Q: The target is a Paracoccaceae general stress protein with an FMN-binding split barrel domain, and the binder is a 77-residue minibinder.

Target sequence: MKDVSHDKSARFWDAMEDVDGGMLGLATGPLIPMTPQVRDDGKDGKIYFLTADGNSLYVAATEGPKPARFVVADRGEGIWADIEGELAVENDKALIDEFWSPFAAAWFDDGKEDPDVRLMSFTPKTAEATLTDDNPLKFFYEMAKANVTDDKPDLDGWKGKIVF

Starting design: GRKLISAQLRNHLRFSRNFLEAAFGPDGEYADSELAPAAKDLMRRIDGLVNDPDAVASDEELTDIFKSYKDIMQRAQ

The two are predicted to dock like this:
Amino acid sequence: MKDVSHDKSARFWDAMEDVDGGMLGLATGPLIPMTPQVRDDGKDGKIYFLTADGNSLYVAATEGPKPARFVVADRGEGIWADIEGELAVENDKALIDEFWSPFAAAWFDDGKEDPDVRLMSFTPKTAEATLTDDNPLKFFYEMAKANVTDDKPDLDGWKGKIVF
Amino acid sequence: GRKLISAQLRNHLRFSRNFLEAAFGPDGEYADSELAPAAKDLMRRIDGLVNDPDAVASDEELTDIFKSYKDIMQRAQ
């Protein structure tokens, strides 16, 4: 019988692929907004962050891998997660090409060859997560019903701990 | 070439549009800024894309939008 945790890991990575932002920080430090990137449906087990030389999390990670947290709350993708893991510098410049987008291009005047472009990776170890059905009709119905009844929306979802 | 806009890029557009409205709208900190007309023009450009699920754009068009967003927000501060 297959591990149920494996199914929830796959759902987690599918959602994370499209998330536009979250809050990243060292385990004991402040959280800052960062845009996650995922490759190969999360098969390498990593979340990536394009950033710039001088970013405080990047600077910290140059000292060696650091315990970190990444927190997401994305209703459209059906994911709320408080993720613990490890933050590290990524030196593979080919990944910068892979993650490059019109959004990233706005922040770097010299494009993807800009000498200030940096990459970090976050390797999740555990997450406390809520994963919901991404059915927009059910979401709309439950929000409308909750407004009429003053009851909380009845949004079916899985809630639990994911171990990666 | 012009292609359908990815879900993640559409989410970035919506975030940018919402932040411009909050900052430059009638109750925003920058409602009376000389940048407010440029912010409202950019919101209209974004609305043309995000309100049409079949909208297409080139990478160059999207980069220009995000650069305009960055420039407005940096200059307003």
């Amino acid at each position: 019988m297959k591990d149920v945790s494996h199914d929830k890991s796959a759902r987690f990575w599918d959602a994370m692929e499209d998330v536009d932002g979250g809050m990243l920080g060292l385990a004991t430090g402040p959280l800052i907004p960062m845009t996650p990137q995922v490759r190969d449906d999360g098969k390498d087990g990593k979340i990536y962050f394009l950033t710039a030389d001088g970013n405080s999390l990047y600077v910290a990670a140059t000292e060696g891998p650091k315990p970190a947290r990444f927190v997401v709350a994305d209703r459209g993708e059906g994911i709320w997660a408080d993720i613990e893991g490890e933050l590290a510098v990524e030196n593979d410049k080919a990944l910068i090409d892979e993650f490059w987008s019109p959004f990233a291009a706005a922040w770097f005047d010299d494009g993807k060859e800009d000498p200030d472009v940096r990459l970090m990776s976050f390797t999740p170890k555990t997450a406390e997560a809520t994963l919901t059905d991404d059915n927009p009709l059910k979401f709309f119905y439950e929000m409308a019903k909750a407004n009429v009844t003053d009851d909380k929306p009845d949004l079916d979802g899985w809630k639990g701990k994911i171990v990666f | 070439g012009r292609k359908l806009i990815s879900a993640q890029l559409r989410n970035h557009l919506r975030f940018s549009r919402n932040f411009l409205e909050a900052a430059f709208g009638p109750d925003g900190e920058y409602a009376d800024s000389e940048l407010a007309p440029a912010a409202k023009d950019l919101m209209r450009r974004i609305d043309g894309l995000v309100n049409d699920p079949d909208a297409v754009a080139s990478d160059e068009e999207l980069t220009d939008i995000f650069k305009s967003y960055k420039d407005i927000m940096q200059r307003a501060q």

How does this design sit on the target?

A: It uses helices 1 and 3. On helix 1, binder Gln8 and Asn11 hydrogen-bond to the target's backbone, His12 lies against target Asp20, Thr35 and Phe103, and Leu9 touches target Pro102. On helix 3, binder Asp59, Leu62, Thr63, Phe66, Lys67 and Lys70 line a target helix carrying Pro102, Phe103, Ala105, Ala106 and Trp107. All structures and binding outcomes here are computed, not measured.

Q: Does the His12Arg/Thr63Tyr/Lys70Tyr variant bind less or more avidly than the start?

A: Far less avidly, by prediction. The variant has no reliable placement on the target. Binder Thr63 and Lys70 normally hydrogen-bond to the backbone of target Pro102 and Ala106, while His12 fits against target Thr35 and Phe103. Bulkier side chains may crowd these sites, but no single swap can be blamed.

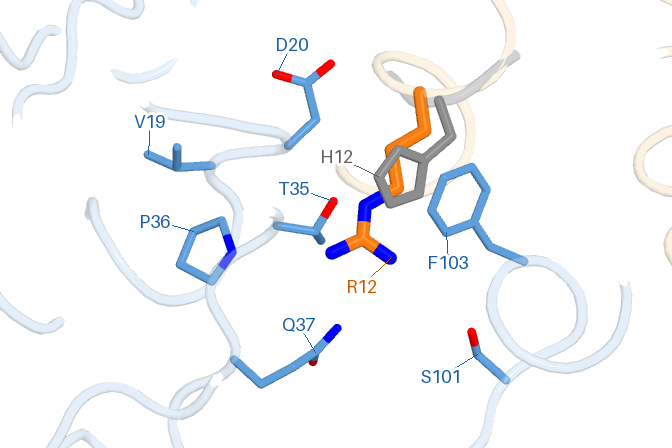
His12Arg is laid onto the earlier pose, with the old side chain gray, the new one orange and target residues, including Asp20, Thr35 and Phe103, blue. Only one of the repeated predictions is pictured each time, with dashes for its possible hydrogen bonds; the text follows the consensus of the predictions, so the two can differ.

Q: What is your verdict on Ala7Arg: a help, a hindrance or neither?

A: A predicted help, and it becomes the running best. On helix 1, alanine only grazes target Asp18. Arginine reaches far enough to form salt bridges with target Asp18, Glu77 and Asp134, so a long, positive side chain appears to suit this acidic patch.

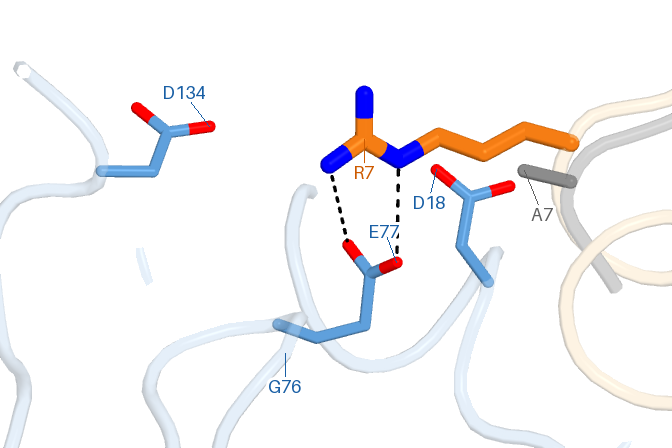
Ala7Arg is shown with target Asp18, Glu77 and Asp134.

Q: Say what Arg14Lys does to the interaction.

A: Nothing notable; the modelled interaction holds, and the swap is not kept. Neither side chain at this helix 1 position makes steady contact with the target in this pose, and both are positive, which probably explains the indifference.

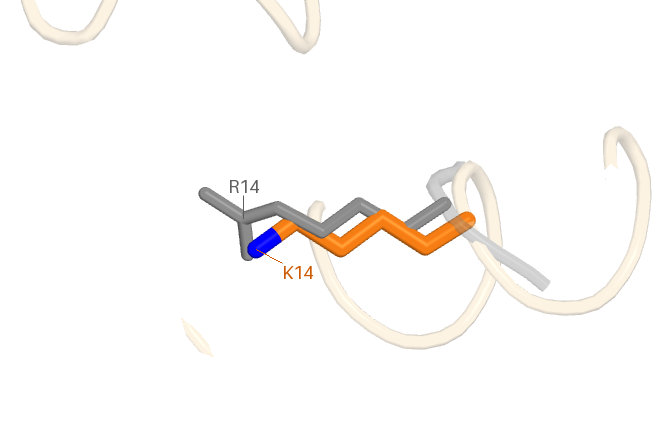
Arg14Lys is shown with no target residue near enough to draw.

Q: Does Leu62Val/Phe66Asp/Lys67Glu improve binding, or is it a liability?

A: It's a severe predicted liability, leaving no dependable pose. In the running best, these helix 3 residues cover target Pro102, Phe103 and Ala106. Shortening the leucine and bringing two carboxylates to that nonpolar surface plausibly spoils the fit, though the three effects can't be separated.

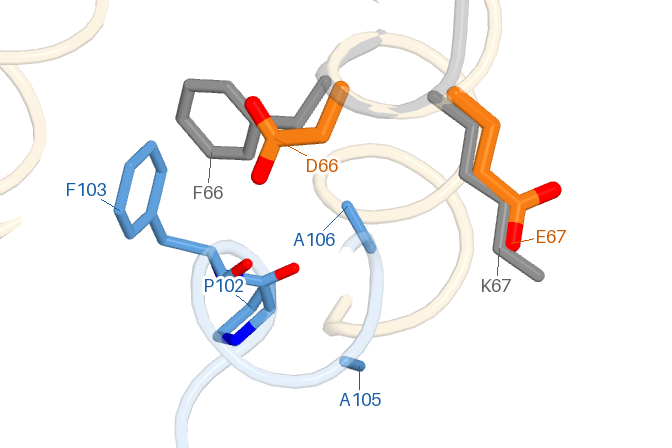
Phe66Asp and Lys67Glu are laid onto the earlier pose beside target Pro102, Phe103 and Ala106.

Q: What's the likely effect of His12Tyr/Phe15Trp/Leu62Lys?

A: A large loss in predicted binding, with the binder's position uncertain. Two helix 1 rings grow where they face target Asp20, and a charge replaces the leucine resting on target Pro102. Crowding, lost nonpolar contact or both could be responsible.

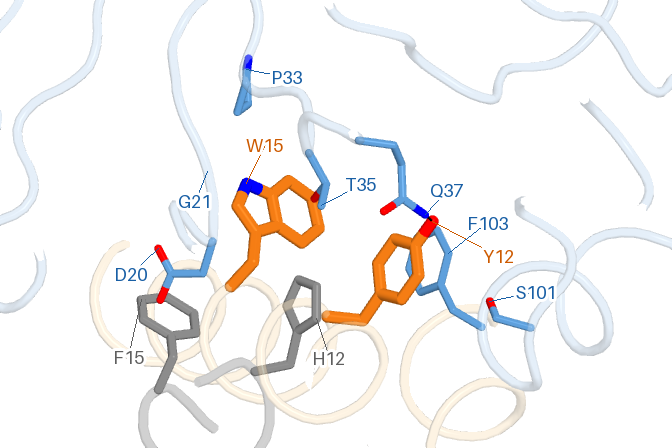
His12Tyr and Phe15Trp are shown with target Asp20, Pro33, Thr35 and Phe103.

Q: Is the Arg7Asn/Leu9Ser/His12Ile version a better binder than the running best?

A: No, it's predicted to be much poorer, and it finds no convincing way to dock. Asparagine cannot form the salt bridges of binder Arg7, serine offers target Pro102 less surface than leucine, and isoleucine lacks the flat ring of binder His12. Their separate shares are unknown.

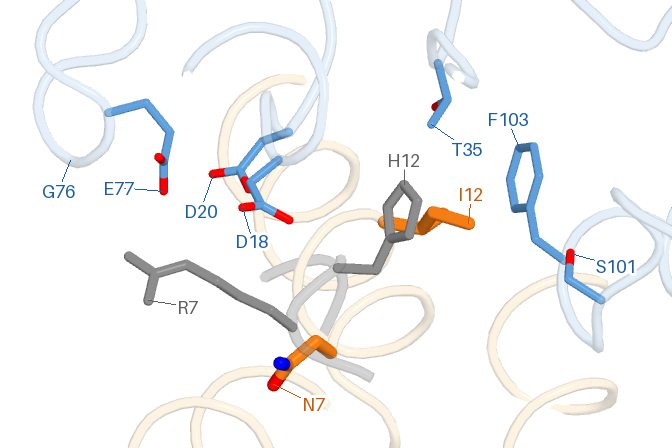
His12Ile and Arg7Asn are shown with target Asp18, Thr35, Glu77 and Phe103.

Q: Does the Leu9Asn variant bind less or more avidly than the running best?

A: Far more avidly in the prediction, so it is carried forward with Ala7Arg. Asparagine touches target Pro102 as leucine does, but the pose shifts. Binder Arg7 trades its salt bridge with target Glu77 for one with Glu17, and binder Gln8 gains a hydrogen bond to the backbone of target Phe99 while losing one to Val19. The benefit may come from this reseating, since position 9 itself gains no partner.

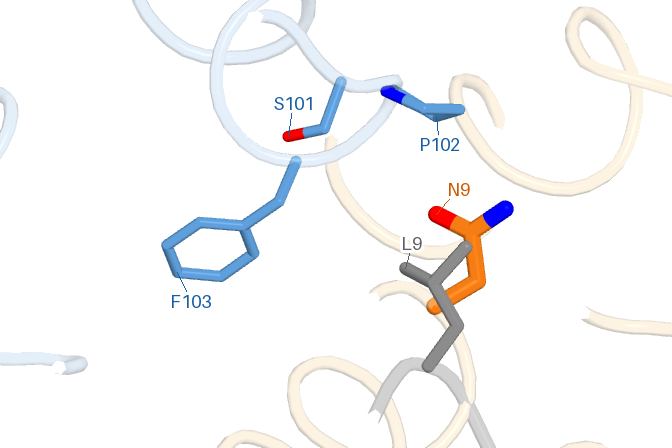
Leu9Asn is shown with target Ser101, Pro102 and Phe103.

Q: Is Phe15Tyr a help, a hindrance or neither?

A: A major hindrance to computed binding. In the shifted pose, binder Phe15 nestles among target Asp20, Gly21, Pro33, Met34, Thr35 and Phe103. Of these, tyrosine keeps only Asp20. The site seems to have no room for the added hydroxyl, or no way to satisfy it once buried.

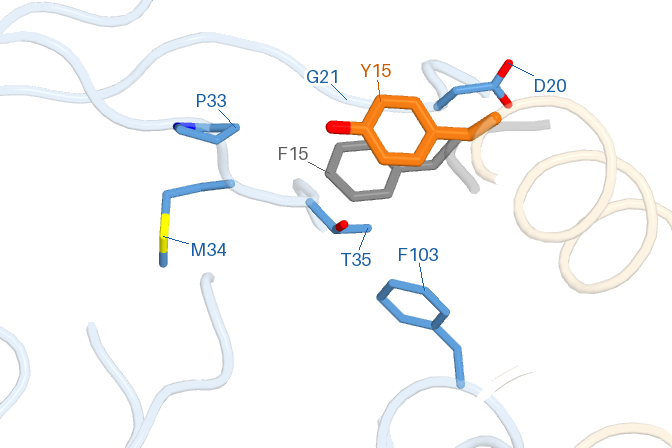
Phe15Tyr is shown with target Asp20, Gly21, Pro33, Met34, Thr35 and Phe103.

Q: What does Phe15His do to the interaction?

A: It loosens the modelled interaction. Histidine hydrogen-bonds to target Asp20 but gives up the phenyl ring's broad packing, and the pose moves, returning binder Arg7 to target Glu77. Together with the tyrosine result, this suggests that the site prefers a nonpolar ring.

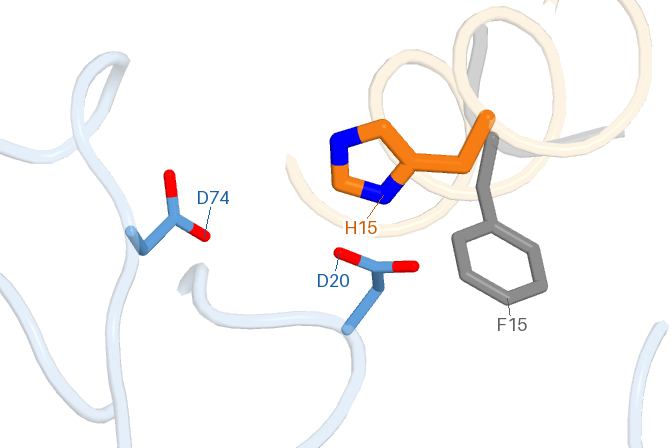
Phe15His is shown near target Asp20 and Asp74, with the old binder laid onto the new pose.

Q: Does His12Glu improve binding, or is it a liability?

A: It's a predicted liability. In the running best, binder His12 touches target Thr35 and Phe103 and hydrogen-bonds to Gln37. Glutamate keeps the last two and adds a bond to target Ser101, but loses Thr35, and binder Gln8 loses its own bond to target Gln37. The new bond apparently doesn't repay those losses, and a negative charge may be unwelcome near target Asp20.

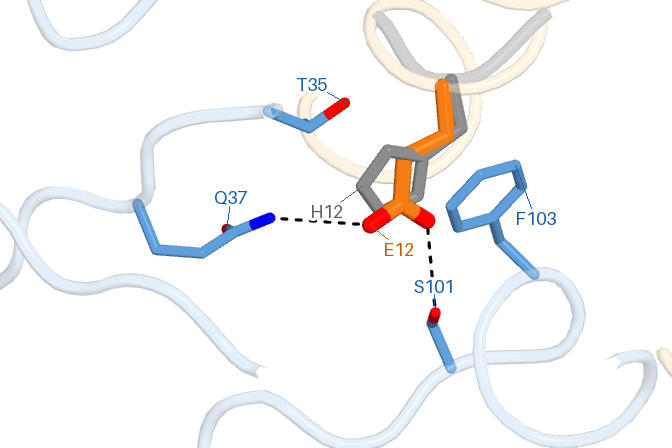
His12Glu is shown with target Thr35, Gln37, Ser101 and Phe103.

Q: What's the likely effect of Asn11Lys/His12Glu/Tyr69Phe?

A: A large loss in binding is expected. Binder Lys11 adds a hydrogen bond to the backbone of target Pro36, and Phe69 on helix 3 reaches target Trp107 as well as Phe103. Binder Glu12, however, lacks histidine's contacts with target Thr35 and Gln37. That swap is unfavorable alone and probably contributes, but the contacts don't settle why this drop is larger.

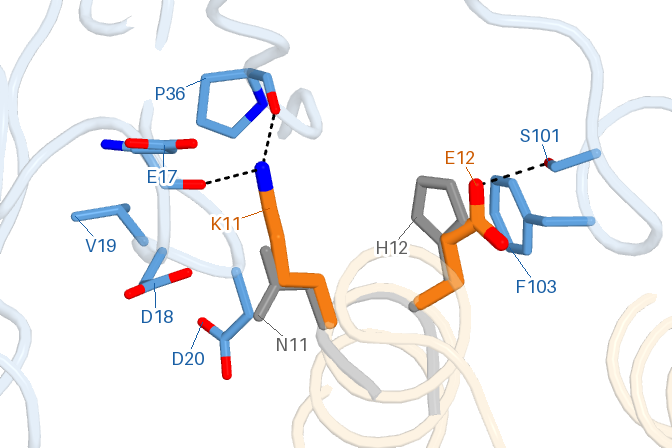
Asn11Lys and His12Glu are shown with target Glu17, Pro36, Ser101 and Phe103.

Q: Is the Asn11Lys/Ser16Ala/Thr63Ile version a better binder than the running best?

A: No, they're predicted to be on par, so the running best stands. Binder Lys11 again bonds to the backbone of target Pro36, and Ile63 touches target Pro102 in addition to Ala105. Meanwhile, binder position 16 loses a faint touch on target Phe103, and His12 loses its bond to target Gln37. The gains and losses may cancel.

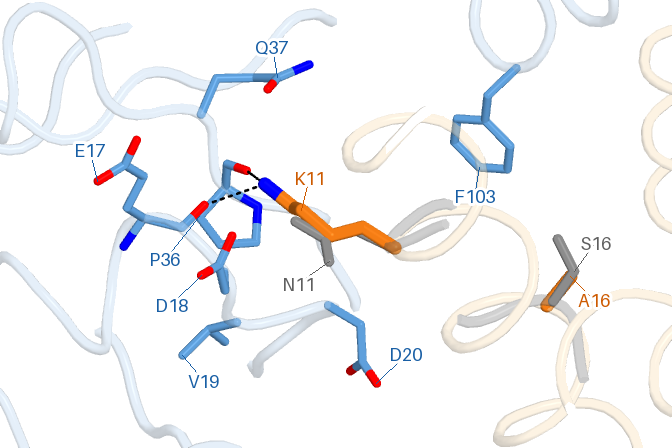
Asn11Lys and Ser16Ala are shown with target Glu17, Asp20, Pro36 and Phe103.

Q: Does the His12Asp variant bind less or more avidly?

A: Far less avidly, as modelled. Of histidine's partners, aspartate retains only target Phe103, and binder Gln8 loses its bonds to target Gln37 and Phe99. Aspartate brings glutamate's charge but seems too short to make its compensating hydrogen bonds.

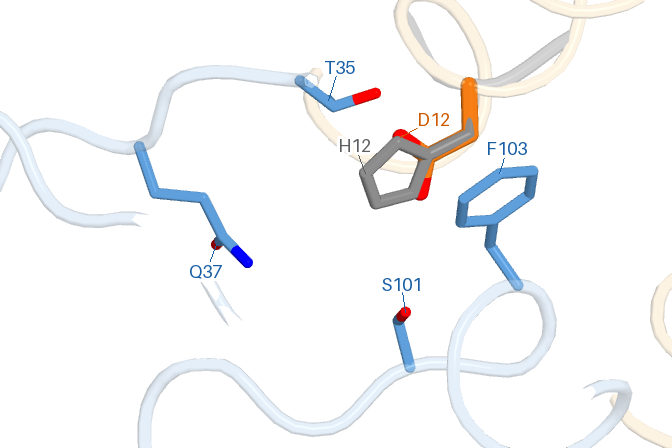
His12Asp is shown with target Thr35, Gln37, Ser101 and Phe103.

Q: What is your verdict on Arg14Lys/Phe19Met/Lys67Arg?

A: A help to predicted binding, and all three swaps join the running best. Each position keeps its partner: binder Lys14 lies against target Asp20, Met19 against target Pro33, and Arg67 against target Ala106. Elsewhere, binder Arg7 and Gln8 gain packing with target Glu17 and Ser101, respectively. The contacts don't reveal which swap matters, and the neutral result for Arg14Lys alone comes from the earlier pose.

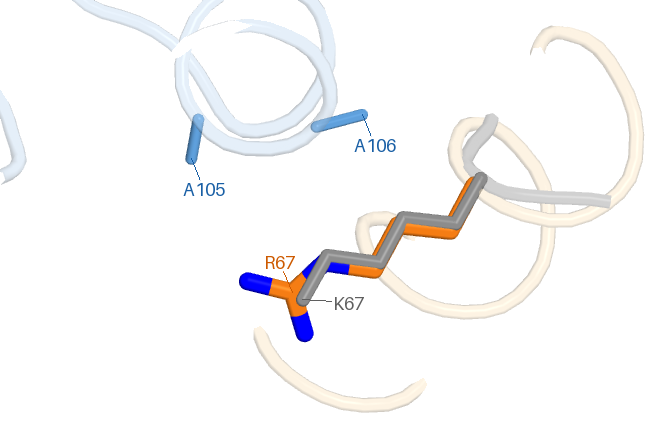
Lys67Arg is shown with target Ala105 and Ala106.

Q: Say what Phe66Val does to the interaction.

A: It greatly loosens the predicted interaction, and no trustworthy pose remains. Binder Phe66 spans target Pro102 and Phe103. Valine is also nonpolar, but it is much smaller and less suited to a helix, so hydrophobicity alone appears insufficient here.

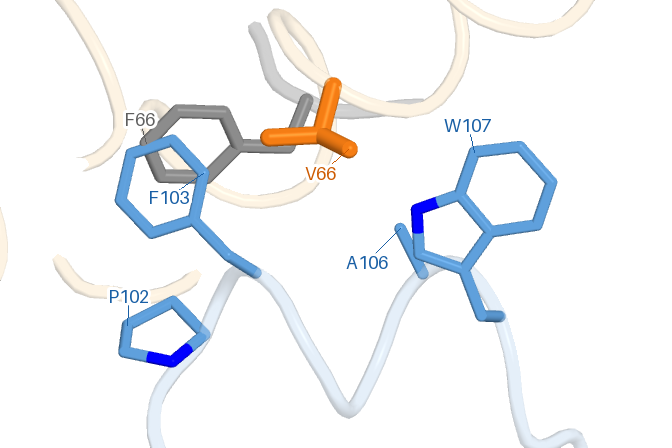
Phe66Val is shown with target Pro102, Phe103, Ala106 and Trp107.

Q: Which design ranks highest overall?

A: The one carrying Ala7Arg/Leu9Asn/Arg14Lys/Phe19Met/Lys67Arg. It is predicted to bind far better than the start, with a confidently modelled interface.

Its sequence is: GRKLISRQNRNHLKFSRNMLEAAFGPDGEYADSELAPAAKDLMRRIDGLVNDPDAVASDEELTDIFRSYKDIMQRAQ

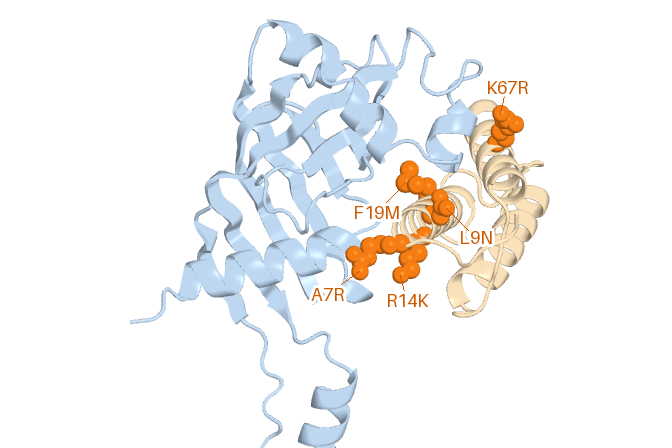
The whole final complex has the target in pale blue, the binder in pale orange and the side chains that differ from the start as orange spheres.

Q: What does this target want from a binder?

A: The predictions favor two phenylalanines on the binder: Phe66 over target Pro102 and Phe103, and Phe15 among target Gly21, Pro33, Thr35 and Phe103. Around them, they favor arginine at binder position 7 for target Glu17 and Asp18, histidine at 12 against target Thr35 and Phe103, and asparagine over leucine at 9, apparently for the pose it allows. Binder Lys14, Met19 and Arg67 are supported only as a group.

They argue against shrinking binder Phe66 to valine, putting a polar ring at 15 or placing an acid at 12. Charges at 62 and 66 also look risky, though that evidence comes only from combined swaps. At binder positions 12 and 15, a new hydrogen bond is a poor predicted trade for the packing it displaces.